The stretch of MinC this nanobody covers is a mixed surface: oily and aromatic side chains from several strands, one face of a helix, and connecting loops, with lysines and arginines scattered around them. The target is the probable septum site-determining protein MinC from Megamonas, possibly only one domain of it. MinC proteins help bacteria place their division site. Every structure and every effect on binding here is computed, inferred from how a structure prediction model judged the interface, and nothing was measured at the bench.

Target, MinC: MNELITFKGSNDGLILVITKKANFNQIKEALSKKLASCSNFFEDNTTISLKDDKFSQEEQNILADILKQYQLNLKIVAVDKTATNQHCSAQNPPLIIKRTVRGGEEIFSKGSIVIEGNVNPGAKIIAGGNIDIHGHCRGIVYAGAYGDINSYIIADKLSPLQIRIAHLIARAPDNSENITDNKKSSTPEKAIICDNTIILEPFNREN

Starting nanobody: QVQLQESGGGLVQAGGSLRLSCAASGNISSIKGMGWYRQAPGKEREFVAAIFIGGNTYYADSVKGRFTISRDNAKNTVYLQMNSLKPEDTAVYYCASFPTDYWGQGTQVTVSS

Backbone model:
């Protein structure tokens, strides 16, 4: 199912991602086949972003024509090859919140979020990427909200009401808030997806 | 502000097929993915399948190869094609949205042996 071509979601539209090395004819055929099999998959006039780092103008025009047949618009995103290591770095700047997030607040970013403070009960943090909390998390945290199963959540103390990563949901067991459980680690923890399940593992911030 | 309406449930013999539908209405621009969960009597609700606006699909291991999730953007509807159904697939199937947590009312699927 994960073919030569896939689309990655964003608030503004979609990103066309080429997952394997291929020549242009293979890419063209894969795009045409994908669109034919799911032509109403996207809203009309959805913008498809493409990184302009390996296609000639003629090739870009051909891809745009294919997309236009399905009422999709191609947007070429210019990338300075000397200045950035594109999506490979995963180091795009996060939204940084330099305070405690209080109950009733909702923090949202289509990218990653770093919180320099606590996340109190009743707070909700939603990120398209990763969530890193330098404090005690007791709220709801949702990483990879656009379907990125490789997203993670880190907190100095992870005691959330609910953890979500992409399509998976984990919540505190009924007795996880039991006061007699003084053995809960104060070590940072990382929540990730492993084998279709959200797991917690110790995390060393000085790694 | 989002309503999810399931349909397509029912009774089917083992080995048969059903197609579930989930139509979304309201403020659908906030929806970046939709999926299916199910709950059999006496069991916890479990993930079945999901599809996100980028086209990425995910399946529980127990249904992989038998179930296919798809989306019709024009109708804002997600489908779950369930083939080779087994009695253990008997459950209430719930549609859900991502990232905002809206749920449908559920539709019963019963697979008789």
């Amino acid at each position: 199912m994960n073919e030569l071509i896939t689309f990655k979601g964003s608030n503004d539209g979609l990103i066309l991602v080429i997952t394997k090395k291929a020549n242009f004819n293979q890419i063209k055929e894969a795009l045409s086949k994908k669109l034919a099999s799911c032509s109403n998959f996207f809203e009309d006039n959805t913008t498809i972003s493409l990184k302009d780092d390996k296609f000639s103008q003629e090739e870009q025009n051909i891809l745009a024509d294919i997309l236009k047949q399905y009422q999709l618009n191609l947007k070429i995103v210019a990338v300075d090859k000397t200045a950035t290591n594109q999506h490979c770095s995963a180091q795009n700047p996060p939204l940084i919140i330099k305070r405690t997030v209080r109950g009733g607040e909702e923090i949202f970013s289509k990218g990653s979020i770093v919180i320099e403070g606590n996340v109190n009960p009743g707070a909700k943090i939603i990120a398209g990427g990763n969530i890193d909390i330098h404090g005690h998390c007791r709220g709801i945290v949702y990483a990879g909200a656009y379907g990125d199963i490789n997203s993670y959540i880190i907190a100095d103390k992870l005691s959330p009401l609910q953890i979500r990563i992409a399509h998976l949901i984990a919540r505190a067991p009924d007795n996880s808030e039991n006061i007699t459980d003084n053995k809960k680690s104060s070590t940072p923890e990382k929540a990730i997806i492993c084998d279709n399940t959200i797991i917690l593992e110790p995390f060393n911030r000085e790694n | 502000q989002v309503q999810l309406q399931e349909s397509g449930g029912g009774l089917v013999q083992a080995g048969g097929s059903l197609r579930l539908s989930c139509a979304a209405s309201g403020n659908i621009s906030s929806i970046k993915g939709m999926g299916w969960y199910r709950q059999a009597p006496g069991k916890e609700r479990e993930f079945v399948a999901a599809i996100f606006i980028g086209g990425n699909t995910y399946y529980a291991d127990s249904v992989k190869g038998r179930f296919t999730i798809s989306r019709d953007n024009a109708k804002n509807t997600v489908y779950l094609q369930m083939n080779s159904l087994k009695p253990e697939d008997t459950a209430v199937y719930y549609c859900a949205s991502f990232p905002t947590d809206y749920w449908g009312q559920g539709t019963q699927v019963t697979v008789s042996s």

In the starting model, the binder's second CDR does much of the work. Its Phe52 lies against the target's Tyr146, Gly147, Ala166 and His167, while its Tyr58 contacts Ile149 and His167. In the third CDR, Phe98 meets His167, Pro99 sits on Tyr142 and Ala145, and Asp101 forms a salt bridge with Arg164. Lys32, in the first CDR, rests on Tyr146. Each round below edits the running best.

The first round is A50V/F52N/S97A. Phe52 has the broad contact just described, Ala50 only grazes the target's His167, and Ser97 only grazes Arg164. The trio is predicted to diminish binding severely, so the start remains the running best. The model finds no placement it trusts, leaving no new contacts to read. Swapping a large aromatic for a small polar side chain at 52 is a likely contributor, though three edits moved together.

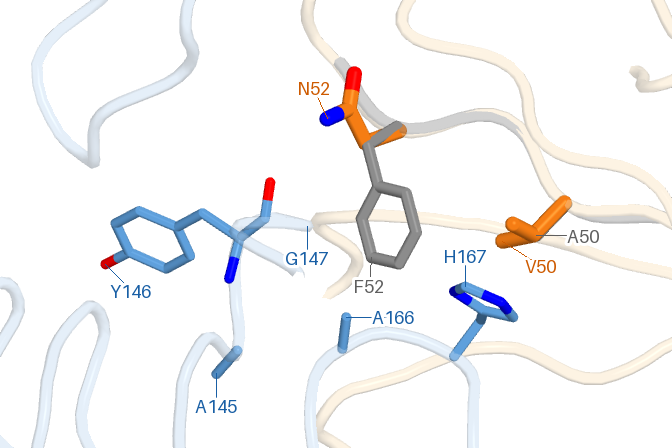
Close-up of F52N and A50V laid onto the earlier design's pose, near target residues Tyr146, Gly147, Ala166 and His167; old side chains are gray, new ones orange and the target's residues blue. Each close-up shows one of several predicted models, with close polar atoms joined by dashes; some don't hold up in repeat predictions, and the text doesn't count them.

Next comes F52Y/G54F, both in the second CDR. Phe52 is as before, and Gly54 offers only a backbone hydrogen bond to the target's Phe7. This pair is predicted to boost binding, and both edits carry forward. Tyr52 still packs on Tyr146 and Gly147 and adds a hydrogen bond to the backbone of His167; Phe54 now packs on Phe7, Leu14 and Phe42. Probably the extra polar contact and the extra oily contact both suit the site, but the round cannot divide the credit.

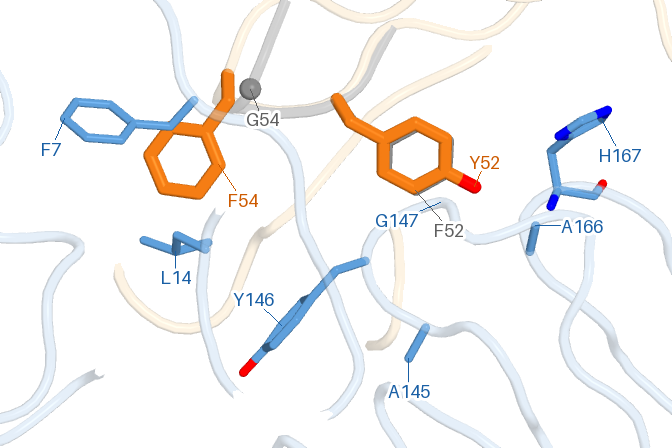
Close-up of F52Y and G54F, with the old binder laid onto the new pose, near target residues Phe7, Leu14, Tyr146 and His167.

Y58N/Y59P/D101E follows. Tyr58 hydrogen-bonds to the backbone of the target's Gly147 and packs on Ile149 and His167, Tyr59 grazes Asn196, and Asp101 pairs with Arg164. Together the edits are predicted to diminish binding, and they are dropped. Asn58 keeps His167 but loses Ile149 and Gly147, Pro59 has no steady contact, and Glu101 reaches both Arg164 and Arg171. The extra salt bridge evidently doesn't compensate, perhaps because the smaller Asn58 covers less oily surface.

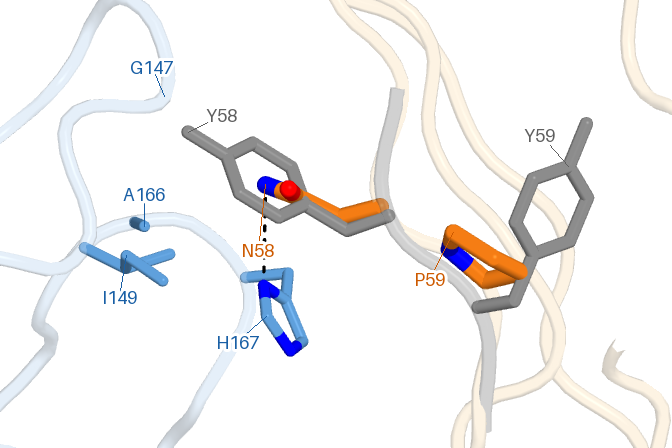
Close-up of Y58N and Y59P, with the old binder laid onto the new pose, near target residues Gly147, Ile149 and His167.

The following round pairs F54L with D101E. Phe54 is packed on the target's Phe7, Leu14 and Phe42, and Asp101 again holds Arg164. Binding is predicted to diminish sharply, and the running best stands. No dependable pose emerges, so the contacts can't say why. Glu101 did keep its salt bridge a round earlier, in different company.

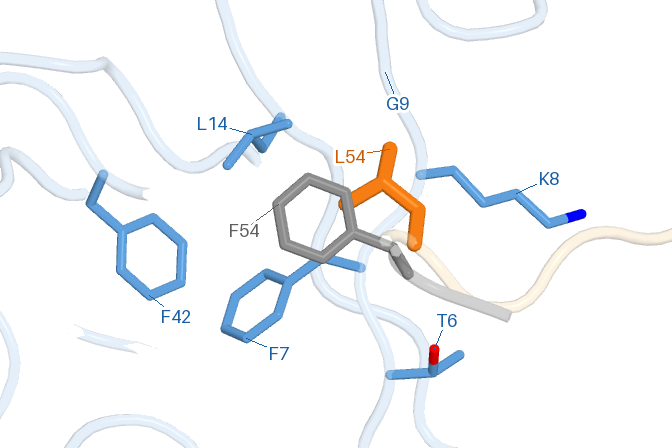
Close-up of F54L laid onto the earlier design's pose, near target residues Phe7, Leu14 and Phe42.

I53L/P99M tests the second and third CDRs at once. Ile53 packs on the target's Phe41, and Pro99 on Ile126, Tyr142 and Ala145. The prediction is that this diminishes binding, so neither edit is kept. Oddly, the contacts look no poorer: Leu53 touches Phe41 and Phe42, while Met99 packs on Phe108, Ile126 and Ala145 and makes a backbone hydrogen bond to Tyr142. They don't explain the drop.

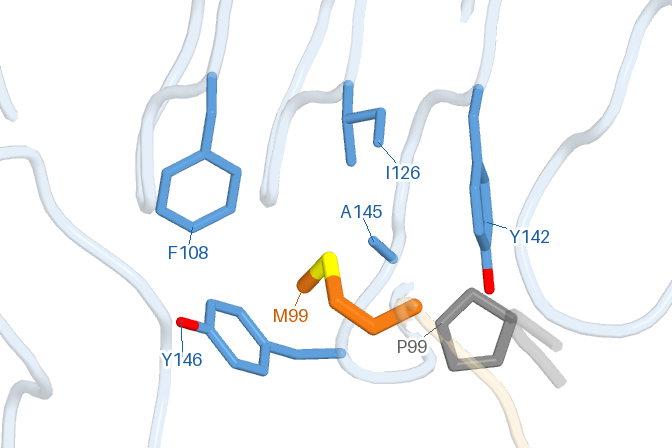
Close-up of P99M near target residues Phe108, Ile126, Tyr142 and Ala145.

Now a single edit, Y52M. In the running best, Tyr52 packs on the target's Tyr146 and Gly147 and hydrogen-bonds to the backbone of His167. Methionine there is predicted to diminish binding severely, and Tyr52 stays. The model no longer commits to a binding pose. Methionine is oily but has neither ring nor hydroxyl, which plausibly matters beside Tyr146 and His167.

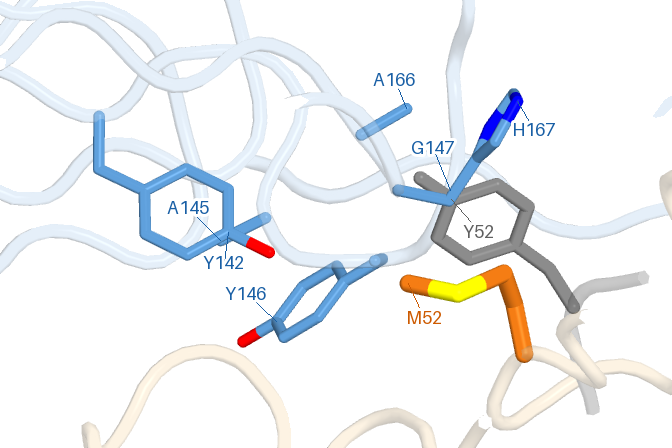
Close-up of Y52M near target residues Tyr146, Gly147 and His167.

Y52H goes to the same spot, replacing the same contacts with a smaller, more polar ring. This too is predicted to diminish binding by a wide margin, and it is rejected. Again there is no reliable pose. Being aromatic is apparently not enough; histidine may be too small or too polar to replace tyrosine here.

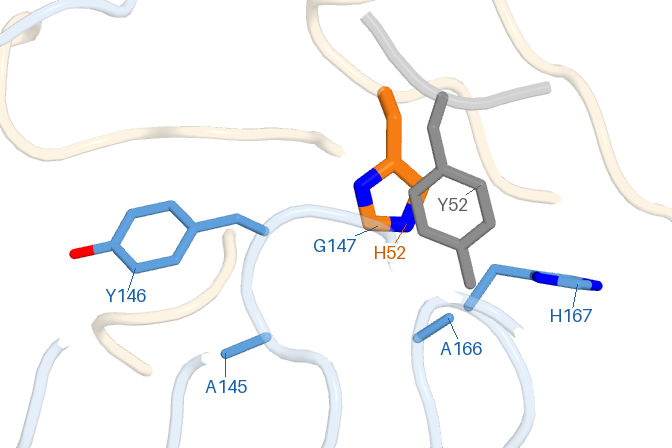
Close-up of Y52H near target residues Tyr146, Gly147 and His167.

Y52L/Y58F/Y59H changes three neighboring tyrosines. Tyr52 and Tyr58 hold the contacts described above, with Tyr59 only brushing Asn196. The set is predicted to diminish binding greatly, and the running best is unchanged. With no trustworthy pose, the edits can't be separated, though losing the ring at 52 is a reasonable suspect.

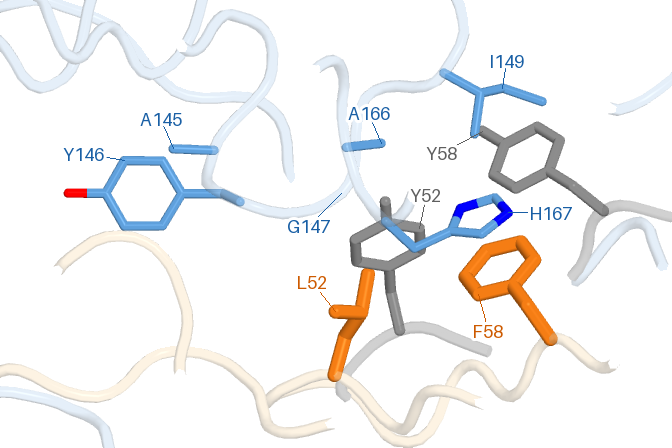
Close-up of Y52L and Y58F near target residues Tyr146, Gly147, Ile149 and His167.

Y52I is another lone edit, putting a branched oily side chain where Tyr52 meets Tyr146, Gly147 and His167. It is predicted to diminish binding heavily and goes no further. The pose is lost once more. Isoleucine, like methionine, supplies grease without a ring or a hydrogen-bonding group, which seems a poor exchange.

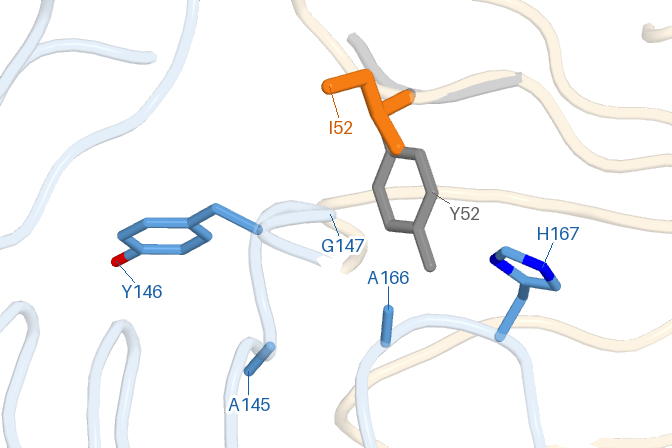
Close-up of Y52I laid onto the earlier design's pose, near target residues Tyr146, Gly147 and His167.

Y52L/F98L removes two aromatics, the second being Phe98, which packs on the target's His167. A large predicted loss of binding results, and both edits are discarded. The model offers no credible arrangement. Both old rings contact His167 or its backbone, so losing them together probably hurts, but their shares are unknown.

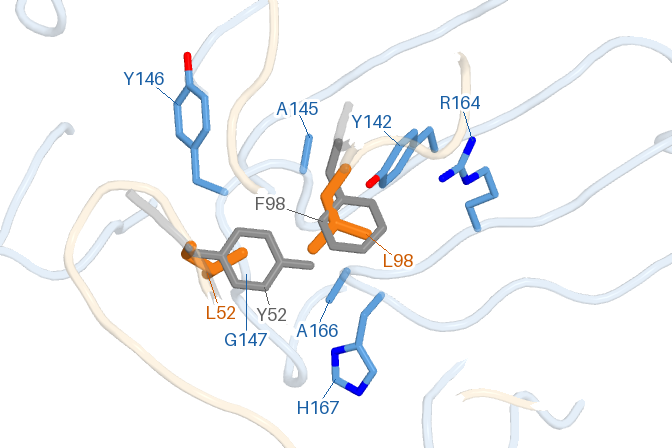
Close-up of Y52L and F98L laid onto the earlier design's pose, near target residues Tyr146, Arg164 and His167.

K32F moves to the first CDR, where Lys32 rests on the target's Tyr146. This edit alone is predicted to boost binding, and it joins the running best. Phe32 packs on both Leu14 and Tyr146. Elsewhere, Tyr52 gains a hydrogen bond to His167, while Tyr58 loses its bond to the backbone of Gly147. An uncharged aromatic likely suits this oily pocket edge better than lysine.

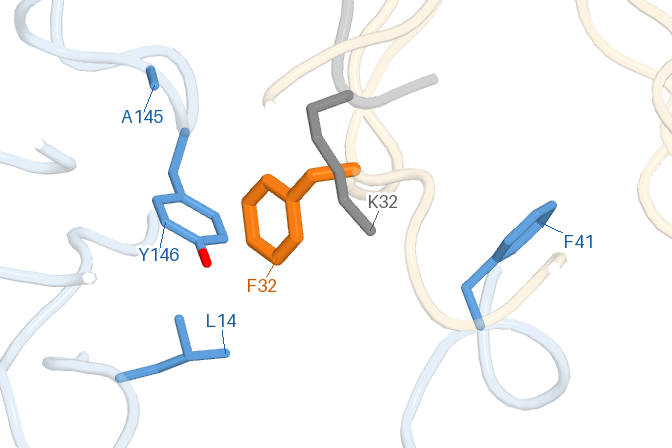
Close-up of K32F near target residues Leu14, Phe41 and Tyr146.

I28T/F54G/F98Y comes next. Ile28 packs on the target's Phe41; Phe54 covers Phe7, Leu14, Lys34, Cys38 and Phe42 and makes a backbone hydrogen bond to Lys34; Phe98 packs on His167. The trio is predicted to boost binding, and all three are carried forward. Yet Thr28 has no steady contact, Gly54 merely grazes Glu3, Lys34 and Cys38, and Tyr98 still packs on His167. The contacts don't account for the gain.

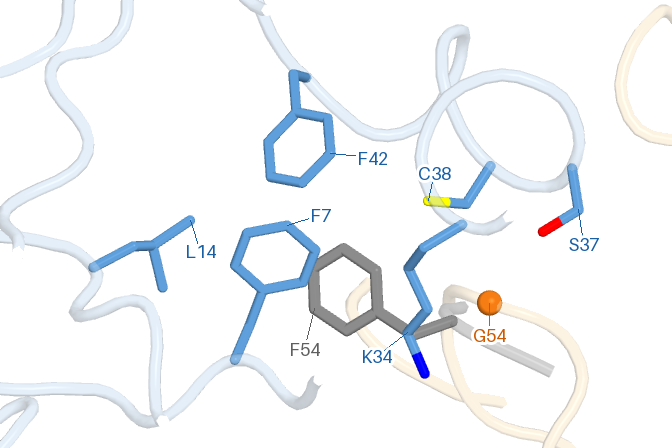
Close-up of F54G near target residues Phe7, Leu14, Lys34, Cys38 and Phe42.

In Y52N/P99I, Tyr52 now packs on the target's Tyr146, Gly147 and His167, with hydrogen bonds to His167's side chain and backbone, and Pro99 packs on Phe108, Ala145 and Tyr146. The pair is predicted to diminish binding drastically, so it is set aside. No settled pose remains. Asparagine's small, ringless side chain probably can't fill tyrosine's role, though P99I may contribute.

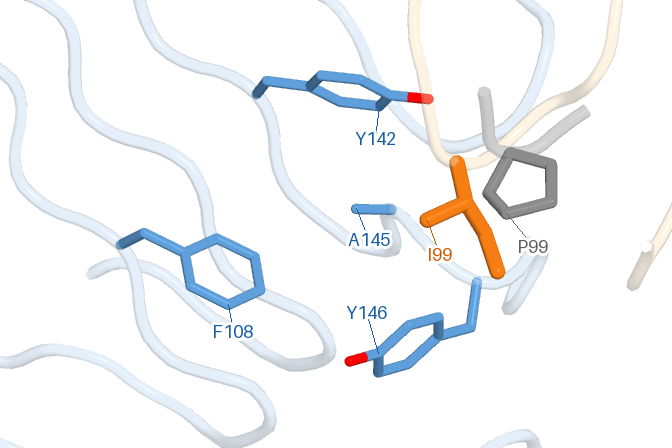
Close-up of P99I near target residues Phe108, Tyr142, Ala145 and Tyr146.

Y52F/Y98L strips a hydroxyl from 52 and a ring from 98, where Tyr98 packs on the target's His167. Binding is predicted to diminish strongly, and the running best holds. This time there is a pose to read: Phe52 still packs on Tyr146, Gly147, Ala166 and His167 but has no hydrogen bonds, and Leu98 only skims Tyr142 and Arg164. The Glu44 salt bridge with Arg171 also disappears. Lost polar and aromatic contacts are the likely cause, jointly.

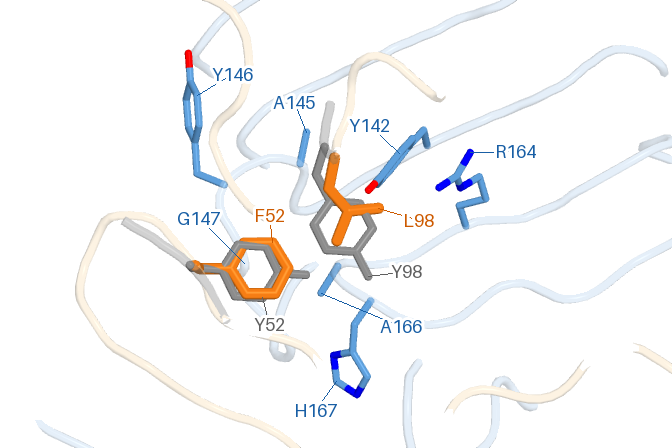
Close-up of Y52F and Y98L, with the old binder laid onto the new pose, near target residues Tyr146, Arg164 and His167.

S29A/N56R/Y58N spans two CDRs. Ser29 grazes the target's Phe41 and Glu43, Asn56 grazes Lys34, and Tyr58 packs on Ile149 and His167. The combination is predicted to diminish binding severely and is not kept. There is no pose to trust. One plausible problem is placing a positive arginine near Lys34, alongside the loss of Tyr58's ring.

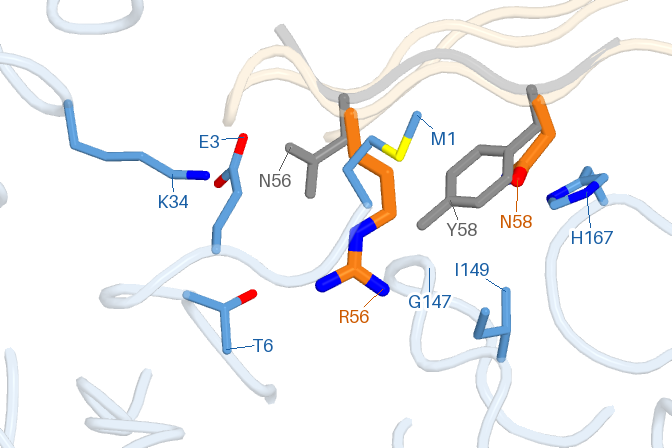
Close-up of Y58N and N56R laid onto the earlier design's pose, near target residues Lys34, Gly147, Ile149 and His167.

Y52F/Y58L again touches the paired tyrosines, one on Tyr146, Gly147 and His167, the other on Ile149 and His167. It is predicted to diminish binding by a large amount, and the tyrosines stay. The pose dissolves. Losing a hydroxyl at 52 and a ring at 58 may both count; the round can't apportion them.

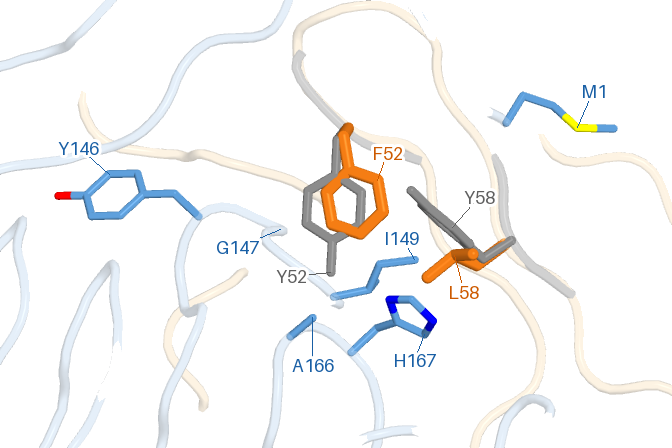
Close-up of Y52F and Y58L laid onto the earlier design's pose, near target residues Tyr146, Gly147, Ile149 and His167.

I31L/F32R/Y58R introduces two arginines. Ile31 grazes the target's Phe41, Phe32 packs on Leu14 and Tyr146, and Tyr58 on Ile149 and His167. A steep predicted loss of binding follows, and none of the edits survive. Nothing about the pose is dependable. Charged side chains are probably a poor match for the oily residues at these spots.

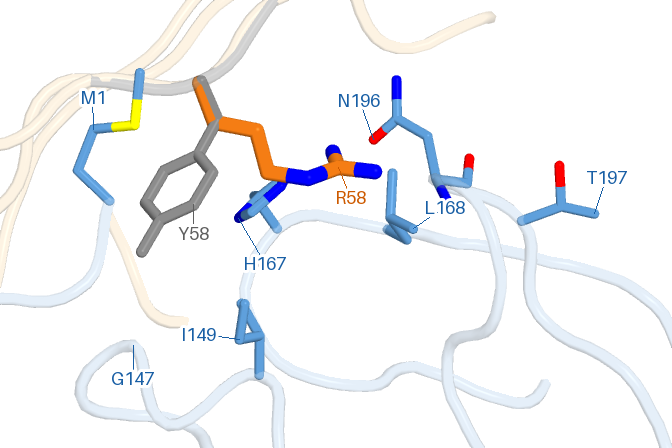
Close-up of Y58R laid onto the earlier design's pose, near target residues Ile149, His167 and Asn196.

Y58F/Y98L keeps a ring at 58 but removes the one at 98. Tyr58 packs on the target's Ile149 and His167, and Tyr98 on His167. Together they are predicted to diminish binding strongly, leaving the running best intact. Phe58 and Leu98 keep those same packing contacts, so the local picture explains little. Elsewhere, Glu44 loses its salt bridge with Arg171 and Tyr52 its hydrogen bond to His167's side chain.

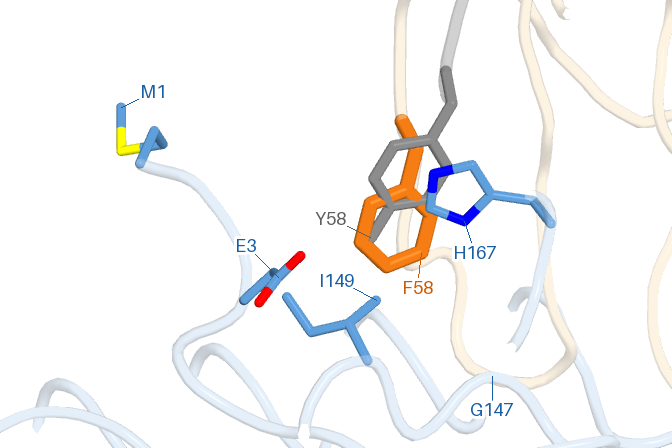
Close-up of Y58F near target residues Gly147, Ile149 and His167.

The overall best is therefore the design from the I28T/F54G/F98Y round. It is predicted to bind far better than the start, with moderate confidence in its interface, and differs from it by I28T, K32F, F52Y and F98Y.

Best design: QVQLQESGGGLVQAGGSLRLSCAASGNTSSIFGMGWYRQAPGKEREFVAAIYIGGNTYYADSVKGRFTISRDNAKNTVYLQMNSLKPEDTAVYYCASYPTDYWGQGTQVTVSS

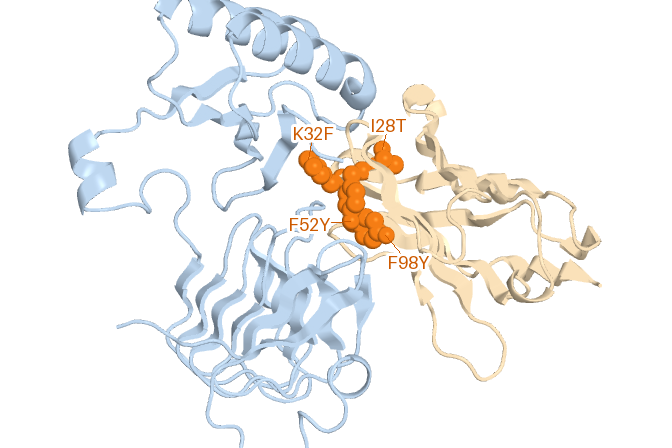
The whole final complex, with the target pale blue, the binder pale orange and the side chains that differ from the start shown as orange spheres.

What does this target want from a binder? Above all, the predictions favor tyrosine at 52, against Tyr146, Gly147 and His167. Methionine, histidine and isoleucine each fail there alone, and leucine and asparagine fail in company. Phenylalanine served in the start, but its later failures came with other edits. At 32, an oily aromatic beside Leu14 and Tyr146 is favored over lysine, a comparison made in isolation.

Tyrosine at 58, facing Ile149 and His167, looks worth keeping, as does an aromatic at 98 on His167. Every replacement at 58 and every leucine at 98 came with other edits, so that advice is softer. Pro99 and Asp101, the latter pairing with Lys124 and Arg164 in the best model, also look safest unchanged, with the same caveat. Position 54 stays open: phenylalanine and glycine each arrived in a winning combination. What the predictions advise against is small or ringless side chains at 52, and, more tentatively, arginine at 32, 56 or 58. Extra contacts alone are no guarantee either, as I53L/P99M shows.